Side-chain changes in a minibinder against a Roseimaritima FHA domain-containing protein

The target is an FHA domain-containing protein from Roseimaritima, and the sequence used may be just one domain of it. Its site combines short stretches of strand with several loops. All structures and binding effects here are computed rather than measured, so they may be mistaken.

Target sequence: MMTLSTPNDQVRHSGSPDSWVLWVDGSGGFLIVDQSQVTIGGPASEREATIGVQADLHRREAALSRHRGEYRIEPLDGRVSIAEQMITETVSLRAGEPFTLGSHVRFWFHQPHPLSASAKLSVEPRTRLRPHVDAVLWLDDTLVLGPSDDCHVQVPHAEGPLVLMRRGARWQVKPTVGKVAWRALTPGRRLDGLGISMTLEPR

Starting binder, 75 residues: MKAIIKKLKKLMEEQKDQKYTVDEITEILNELVKEFGATTPRIFAKLFVLLRKAGYSVDETDEILERVEEVVEKM

Predicted starting complex, target first:
């Protein structure tokens, strides 16, 4: 038998998180991921699945993957249905397309900003995600927050858009107009701009 | 999609293997802005994303959009 833990250090990620939670006042919570492949699983997955679902799903229900802006889904130990058809192989997702895991867990795949490869997964309101967020944001370079429906995070009363980027281990935010510097979005510290208030946590 | 975004997207698709220099793309955008009128912060967000997708660094994108914004302010 082999043990992999050290007595004084339980940092299993070697210092860098694989995902983050973004809280945006008035809009909700968002799990941010940036891996080329993520898994969806039920409660038995604990934290092994990238996206946890409080529903009767297998530990590894399905996988989603991204390559050069193309998003795909495949069943793993569970069932995936698109357009009322159970799929048995990897299938490409289109913006706006719903898919169902197991018998009734429904997600929608979105690409709200047509020029960005970043995507959004929403889930039927009665379904709870782990962590308890309202949607998943799949980062590819930039996320846009603002009042318009083509923003990845919509804040209807915001004064204008902010661009959110990850540069190495750091997250930075900037308005798209005005000669202003990029502002750090530091875990545990609120950032306010253009009527948008946000807080970032590592997962 | 605004006409400016559609035109720029077409131009970038046509240049496949070689992107315009910062000066060249700035001049193109300045001409488009003058032709189609003032732009909004929403359009600048789309321009930011498009320039990043076209391979301009963050610093290059910032420079381009700051220069275009100066032209817009003078209109």
């Amino acid at each position: 038998m082999m043990t992999l833990s050290t007595p004084n250090d339980q940092v299993r990620h070697s210092g860098s998180p694989d995902s983050w939670v973004l809280w945006v006042d008035g809009s909700g919570g968002f799990l941010i991921v940036d891996q080329s492949q993520v898994t969806i699983g039920g409660p038995a997955s604990e934290r092994e699945a990238t996206i946890g679902v409080q529903a009767d799903l297998h530990r590894r229900e399905a996988a989603l993957s991204r390559h050069r802006g193309e998003y795909r889904i495949e069943p793993l130990d569970g069932r995936v249905s698109i357009a009322e058809q159970m799929i048995t192989e990897t299938v490409s997702l289109r913006a706006g397309e719903p898919f169902t895991l197991g018998s009734h867990v429904r997600f929608w795949f979105h690409q709200p900003h047509p020029l960005s490869a970043s995507a959004k997964l929403s889930v039927e309101p009665r379904t709870r995600l782990r962590p308890h967020v309202d949607a998943v944001l799949w980062l590819d370079d930039t996320l846009v927050l603002g009042p318009s429906d083509d923003c990845h995070v919509q804040v209807p009363h915001a004064e204008g858009p902010l661009v959110l980027m990850r540069r190495g281990a750091r997250w930075q935010v900037k308005p798209t107009v005005g000669k202003v510097a990029w502002r750090a979005l530091t875990p545990g510290r609120r950032l306010d701009g253009l009527g948008i208030s946000m807080t970032l946590e590592p997962r | 999609m605004k006409a400016i975004i559609k035109k720029l997207k077409k131009l970038m698709e046509e240049q496949k293997d070689q992107k315009y220099t910062v000066d060249e793309i700035t001049e193109i955008l300045n001409e488009l802005v003058k032709e189609f009128g003032a732009t909004t912060p929403r359009i600048f967000a789309k321009l930011f994303v498009l320039l990043r997708k076209a391979g301009y660094s963050v610093d290059e994108t910032d420079e381009i959009l700051e220069r275009v914004e100066e032209v817009v302010e003078k209109m």

The binder's third helix lies across the site. Its Phe48 rests on the target's Val163, Met165 and Trp182, while its Arg42 and Lys46 pair with the target's Asp150, and its Arg52 with Asp141. The first helix meets the target's Leu115 loop, and the fourth faces the target's Arg167, Lys174 and Lys179. Every change below is to the binder, and each mutant is built from and compared with the best design so far.

Modeling suggests that with Lys9Tyr, Ala45Val, Asp62Gln and Glu66Met, the binder loses much of its affinity. Originally Ala45 sits against the target's Pro161 and Thr176, Asp62 forms a salt bridge with its Lys174, and Lys9 and Glu66 touch its Leu115 and Lys179. The mutant cannot be placed reliably on the target. Losing negative charge beside lysines may hurt, but no one change can be blamed.

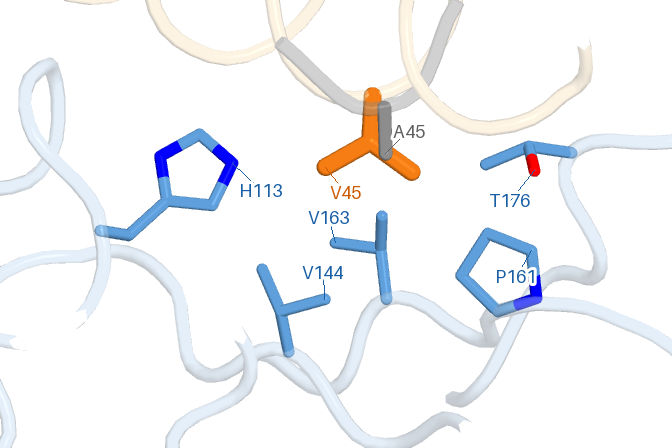
Ala45Val near the target's Pro161 and Thr176, with the old side chain in gray, the new one in orange and target residues in blue. In every panel, a dashed line is a polar contact in that particular model; the text goes by what most predictions agree on, which may be fewer bonds.

For binding, the pair Pro41Met and Ala45Ile is predicted to be strongly detrimental. Both original residues are compact and lie against the target's Pro161 and the Thr176–Val177 loop. No dependable complex emerges with the larger side chains, perhaps because there is too little room.

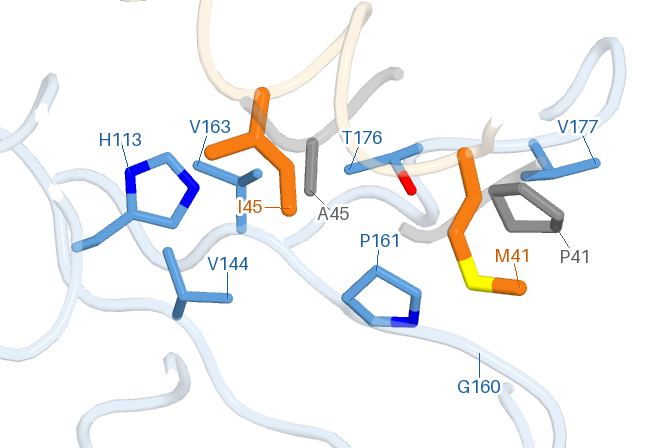
Pro41Met and Ala45Ile near the target's Pro161, Thr176 and Val177.

For the Asp59Glu mutant, the computed result is a gain in binding. Aspartate only grazes the target's Arg167, whereas glutamate forms a salt bridge with it, probably because the extra methylene brings the charge within reach. The binder's Glu66 also gains a salt bridge to the target's Lys179. Glu59 is carried forward.

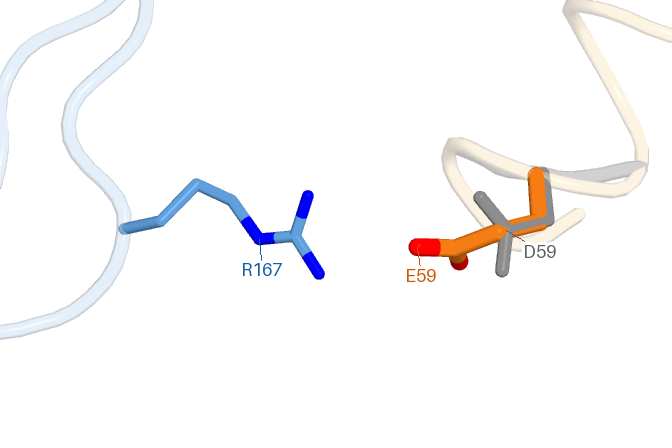
Asp59Glu with the target's Arg167.

With Leu50Ile and Glu69Phe, modeled affinity falls sharply. Ile50 makes fuller contact with the target's Leu115 than leucine does. Phe69 lies against the target's Val177 and Gly178 but cannot make glutamate's hydrogen bond to the Gly178 backbone, and the binder's Pro41, Lys46 and Glu66 also lose contacts. The added nonpolar contact apparently does not compensate.

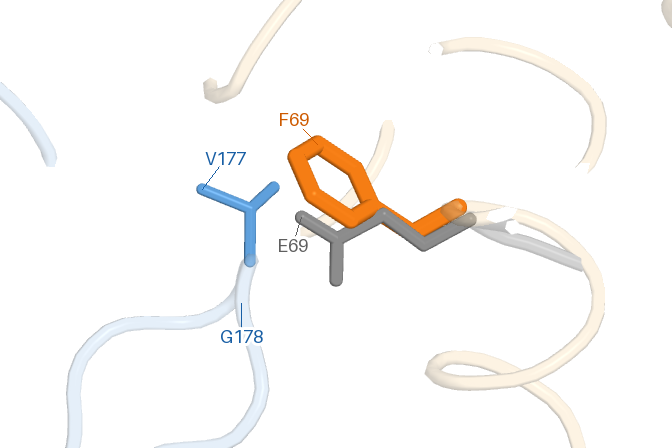
Glu69Phe with the target's Val177 and Gly178.

Together, Val58Pro and Glu70Leu are predicted to be detrimental. Pro58 keeps valine's contacts with the target's Met165 and Arg167 but loses Trp182, and Leu70 gives up a salt bridge to the target's Lys179. Either loss could matter, and both changes are dropped.

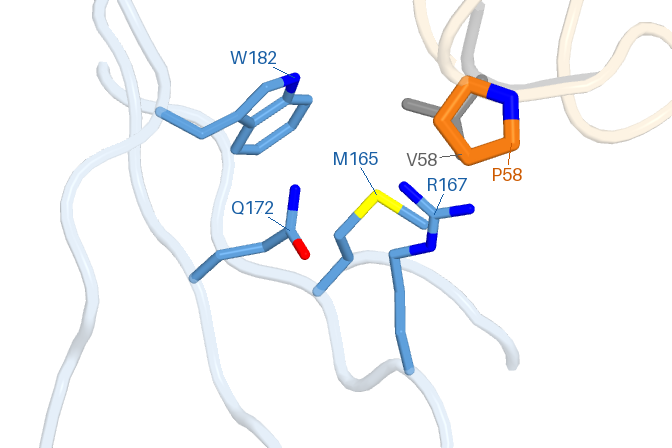
Val58Pro with the target's Met165, Arg167 and Trp182.

The mutant with Phe44Asn and Glu59Asp shows a loss in computed binding. Asn44 still touches the target's Thr176 and Val177, though it offers less nonpolar surface. Asp59 lets go of the target's Arg167, undoing the earlier gain, and the binder's Phe48, Glu66 and Glu69 each lose a contact. The asparagine's own share is unclear.

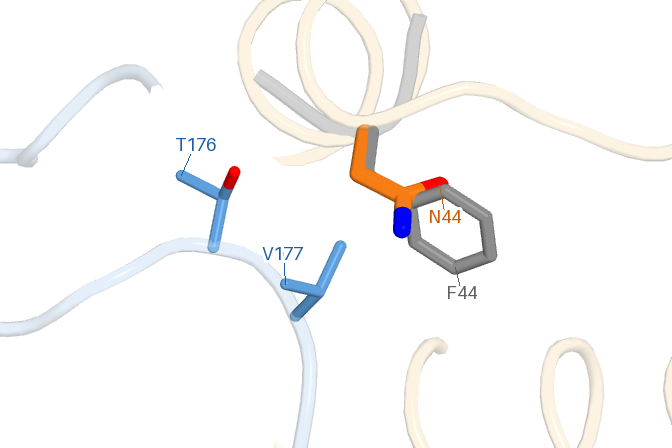
Phe44Asn with the target's Thr176 and Val177.

Modeling suggests that with Lys46Tyr, Lys53Phe, Glu59Gln and Asp62Trp, affinity drops steeply. The charges removed at binder positions 46, 59 and 62 are those that pair with the target's Asp150, Arg167 and Lys174, while Lys53 only skims its Leu115 loop. The mutant has no trustworthy placement, so the changes cannot be judged separately.

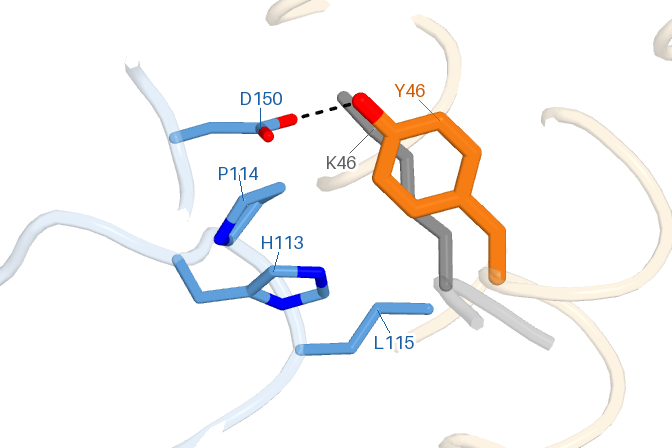
Lys46Tyr with the target's His113, Pro114, Leu115 and Asp150.

Arg52Lys is predicted to be highly detrimental. Arginine lies along the target's Met165 and forms a salt bridge with its Asp141. Lysine keeps the charge, yet no reliable complex is found. As this is the only change, we can infer that the site needs more than a positive charge, probably arginine's reach and its flat, hydrogen-bonding guanidinium group.

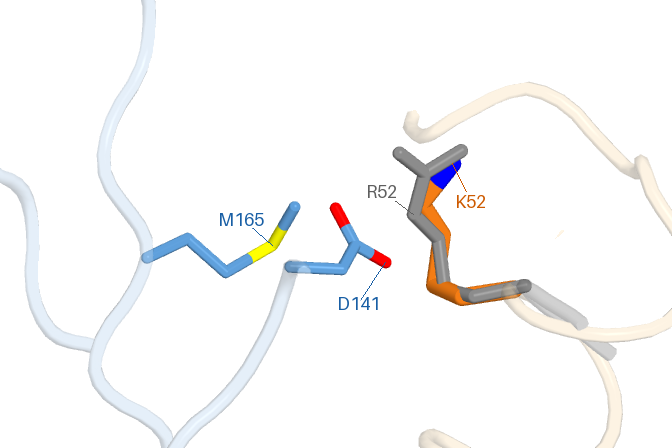
Arg52Lys with the target's Asp141 and Met165.

For Phe48His with Glu69Asp, the computed result is a large loss, with the binder's position left uncertain. Histidine is smaller and more polar than the phenylalanine that covers the target's Val163, Met165 and Trp182. Aspartate may be too short to reach the target's Gly178 backbone as Glu69 does.

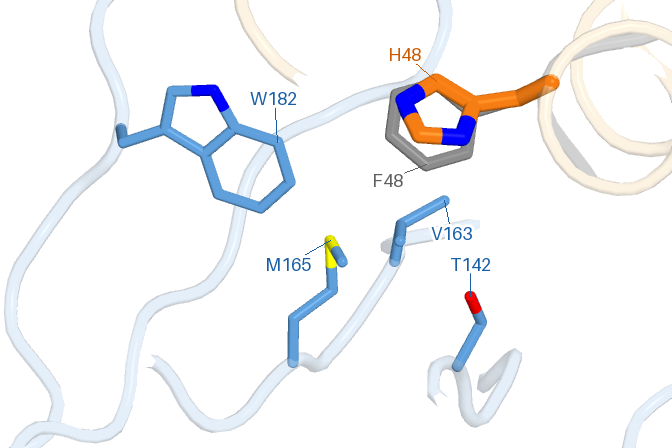
Phe48His, overlaid on the earlier design's pose, with the target's Thr142, Val163, Met165 and Trp182.

With Arg52Ser and Glu66Asn, the binder again loses much of its modeled affinity and has no convincing placement. Neither neutral side chain can replace the original salt bridges to the target's Asp141 and Lys179. Given the lysine result, removing Arg52 may be explanation enough.

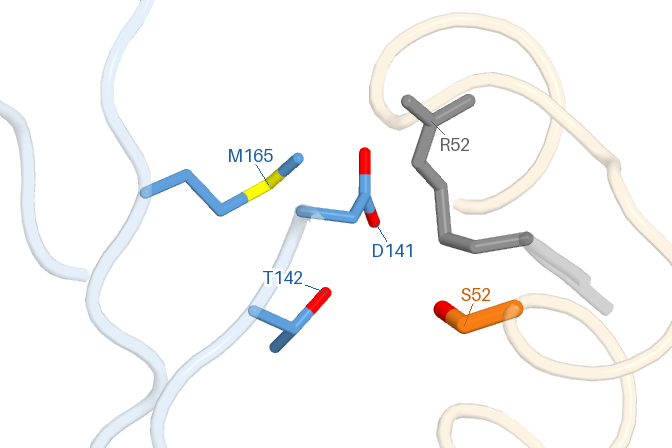
Arg52Ser, overlaid on the earlier design's pose, with the target's Asp141, Thr142 and Met165.

Ala45Thr with Lys53Gln is predicted to be beneficial. Thr45 keeps alanine's contact with the target's Pro161, reaches Val144 and hydrogen-bonds to Thr176, including its backbone. Gln53, like the lysine, makes only glancing contact. The binder's Phe48 now touches the target's Thr176, although Pro41 loses its hydrogen bond there and Glu66 its salt bridge. Threonine is the likelier contributor, since it has a hydroxyl that the valine and isoleucine tried earlier lack, but none was tested alone. Both changes are kept.

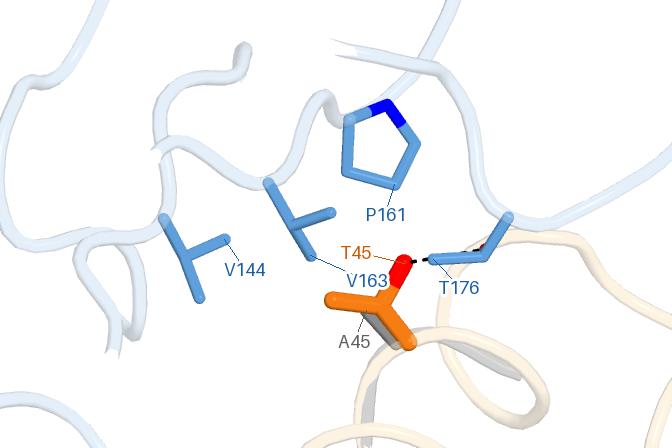
Ala45Thr with the target's Val144, Pro161 and Thr176.

The mutant with Leu8Ala and Phe48Trp shows a large loss in computed binding, and its docking is unresolved. Alanine shortens a side chain that touches the target's Leu115. Tryptophan may be too bulky for the space that phenylalanine occupies among the target's Val163, Met165, Thr176 and Trp182.

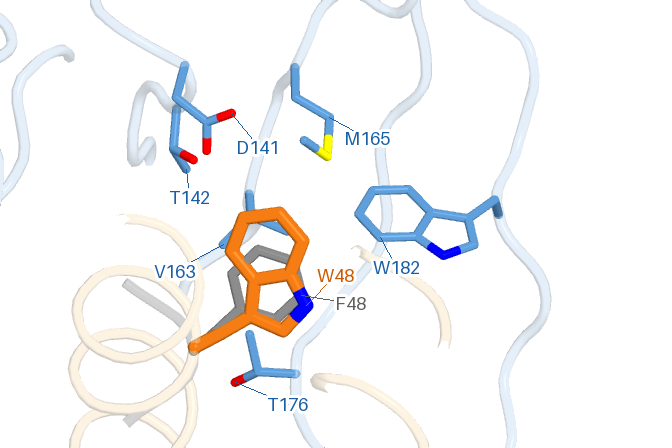
Phe48Trp, overlaid on the earlier design's pose, with the target's Val163, Met165, Thr176 and Trp182.

Modeling suggests that with Thr26Val and Lys46Tyr, the binder gains affinity. Position 26 has no lasting contact with the target in either form. Tyr46 keeps lysine's contacts with the target's His113, Pro114 and Leu115, and exchanges the salt bridge to Asp150 for close contact and a hydrogen bond. A ring with a polar tip plausibly suits this mixed surface, so the earlier loss involving Tyr46 may have come from the accompanying changes. Both changes are carried forward.

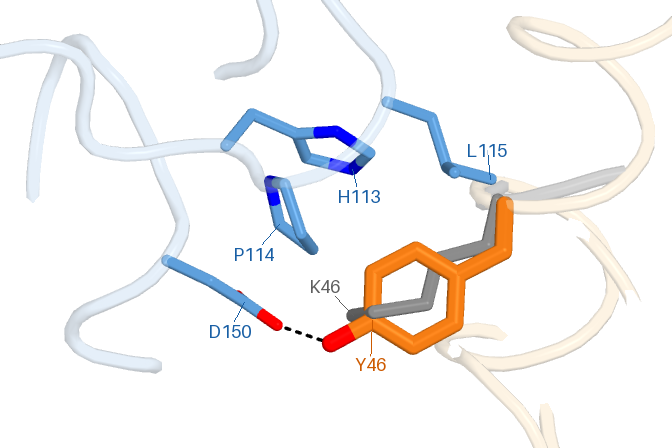
Lys46Tyr with the target's His113, Pro114, Leu115 and Asp150.

The set Met12Arg, Gly37Gln, Leu47Met and Leu50Asn is predicted to be beneficial. Met12 and Leu50 only brush the target's Leu115, whereas Arg12 hydrogen-bonds to its backbone and Asn50 settles against it. Positions 37 and 47 stay clear of the target, and the binder's Phe44 and Phe48 each lose a contact. A better hold on the loop may explain the gain, with the hydrogen bond perhaps mattering more, since Ile50 also touched Leu115 in a losing mutant. The whole set is kept.

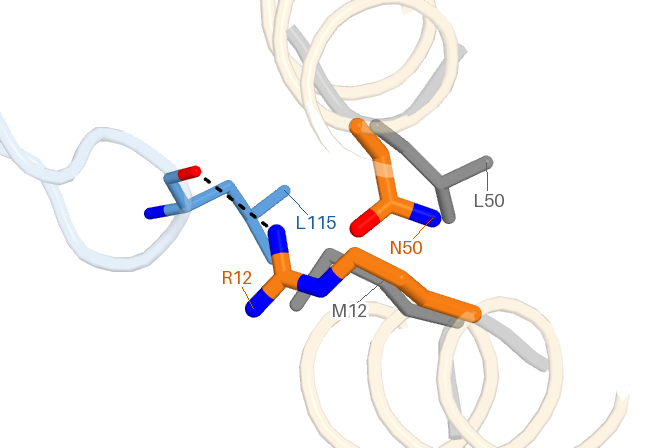
Met12Arg and Leu50Asn with the target's Leu115.

For Phe44Ser with Arg52Met, the computed result is a large loss. Ser44 gives up the contact with the target's Val177. Met52 touches the target's Thr142, Met165 and Trp182 and makes a backbone hydrogen bond with Arg167, but the Asp141 salt bridge is gone. Contacts of the binder's Arg42, Thr45, Tyr46, Phe48 and Gln53 also change, suggesting that the helix shifts to a less favorable position.

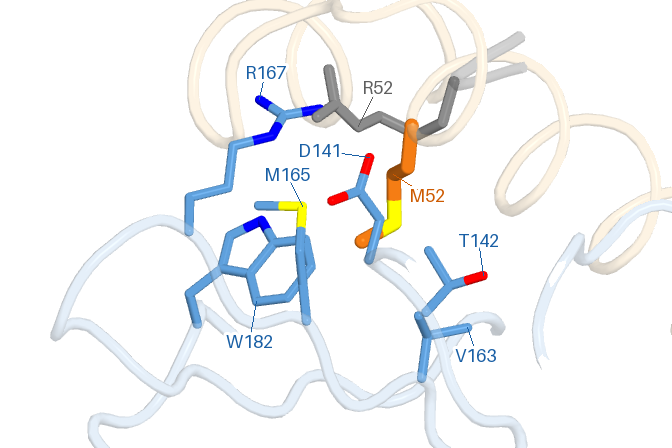
Arg52Met with the target's Asp141, Thr142, Met165, Arg167 and Trp182.

With Glu59Asp and Glu73Lys, the binder roughly retains its modeled affinity. Salt bridges to the target's Arg167 and Lys179 both disappear, so the contacts do not explain the result. These pairs may matter less now that other parts of the interface have changed. Neither change is adopted.

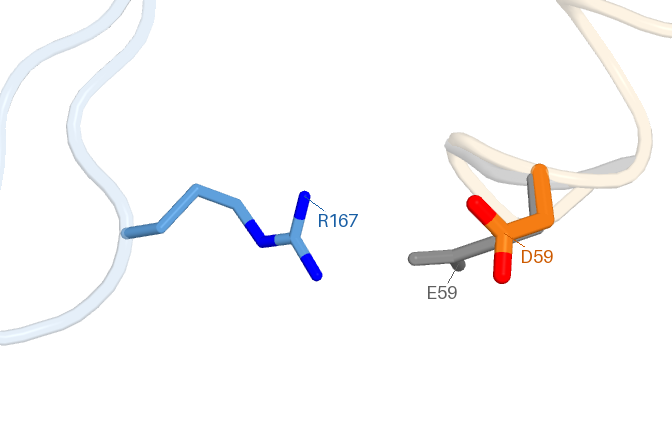
Glu59Asp with the target's Arg167.

Pro41Met with Gln53Ser is predicted to be strongly detrimental, and no reliable complex is obtained. Pro41 fits against the target's Pro161 and Val177, while Gln53 makes only light contact. Met41 has now appeared in two heavy losses, which casts suspicion on it without isolating it.

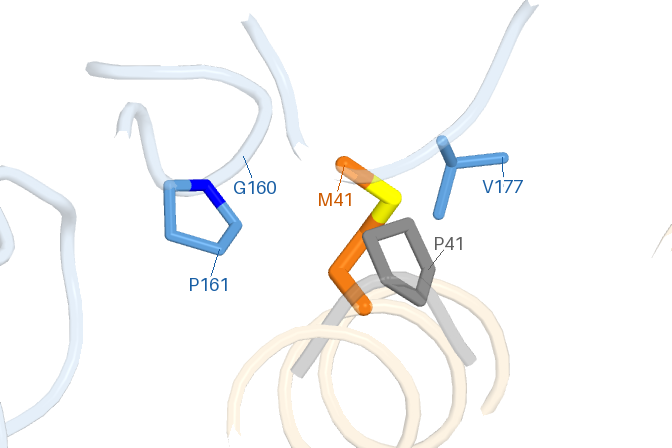
Pro41Met with the target's Gly160, Pro161 and Val177.

The best design overall carries Met12Arg, Thr26Val, Gly37Gln, Ala45Thr, Lys46Tyr, Leu47Met, Leu50Asn, Lys53Gln and Asp59Glu. It is predicted to bind far better than the starting binder, and its interface is modeled with confidence.

Final sequence: MKAIIKKLKKLREEQKDQKYTVDEIVEILNELVKEFQATTPRIFTYMFVNLRQAGYSVEETDEILERVEEVVEKM

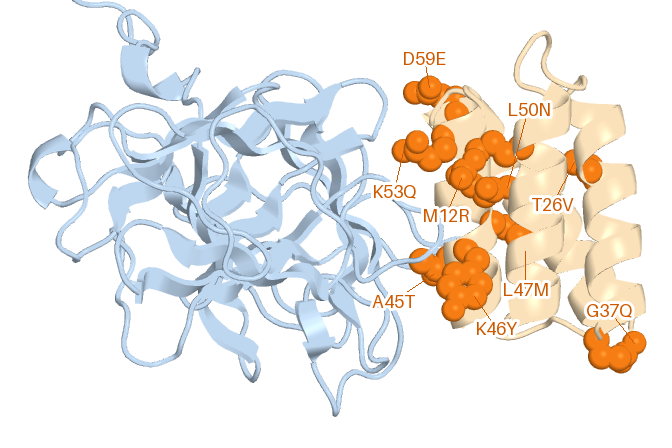
The final complex, with the target in pale blue, the binder in pale orange and the side chains that differ from the start as orange spheres.

The predictions favor an interface centered on the binder's third helix. The clearest preference is arginine at 52, facing the target's Asp141, where even lysine does poorly. Evidence from combined changes supports phenylalanine at 48 on the target's Val163, Met165 and Trp182, proline at 41 and phenylalanine at 44 by its Val177, a small hydroxyl-bearing residue at 45 for its Thr176, and tyrosine at 46 between its His113 and Asp150.

Around that center, the predictions favor a hydrogen-bond donor at binder position 12 for the target's Leu115 backbone, valine at 58 against its Trp182, and acidic residues at 62 and 69 for its Lys174 and Gly178 backbone. Glutamate at 59 helps early but seems dispensable later. They argue against replacing Arg52, putting bulky side chains at 41 or 45, changing the ring at 48, and trading the fourth helix's polar contacts for nonpolar ones.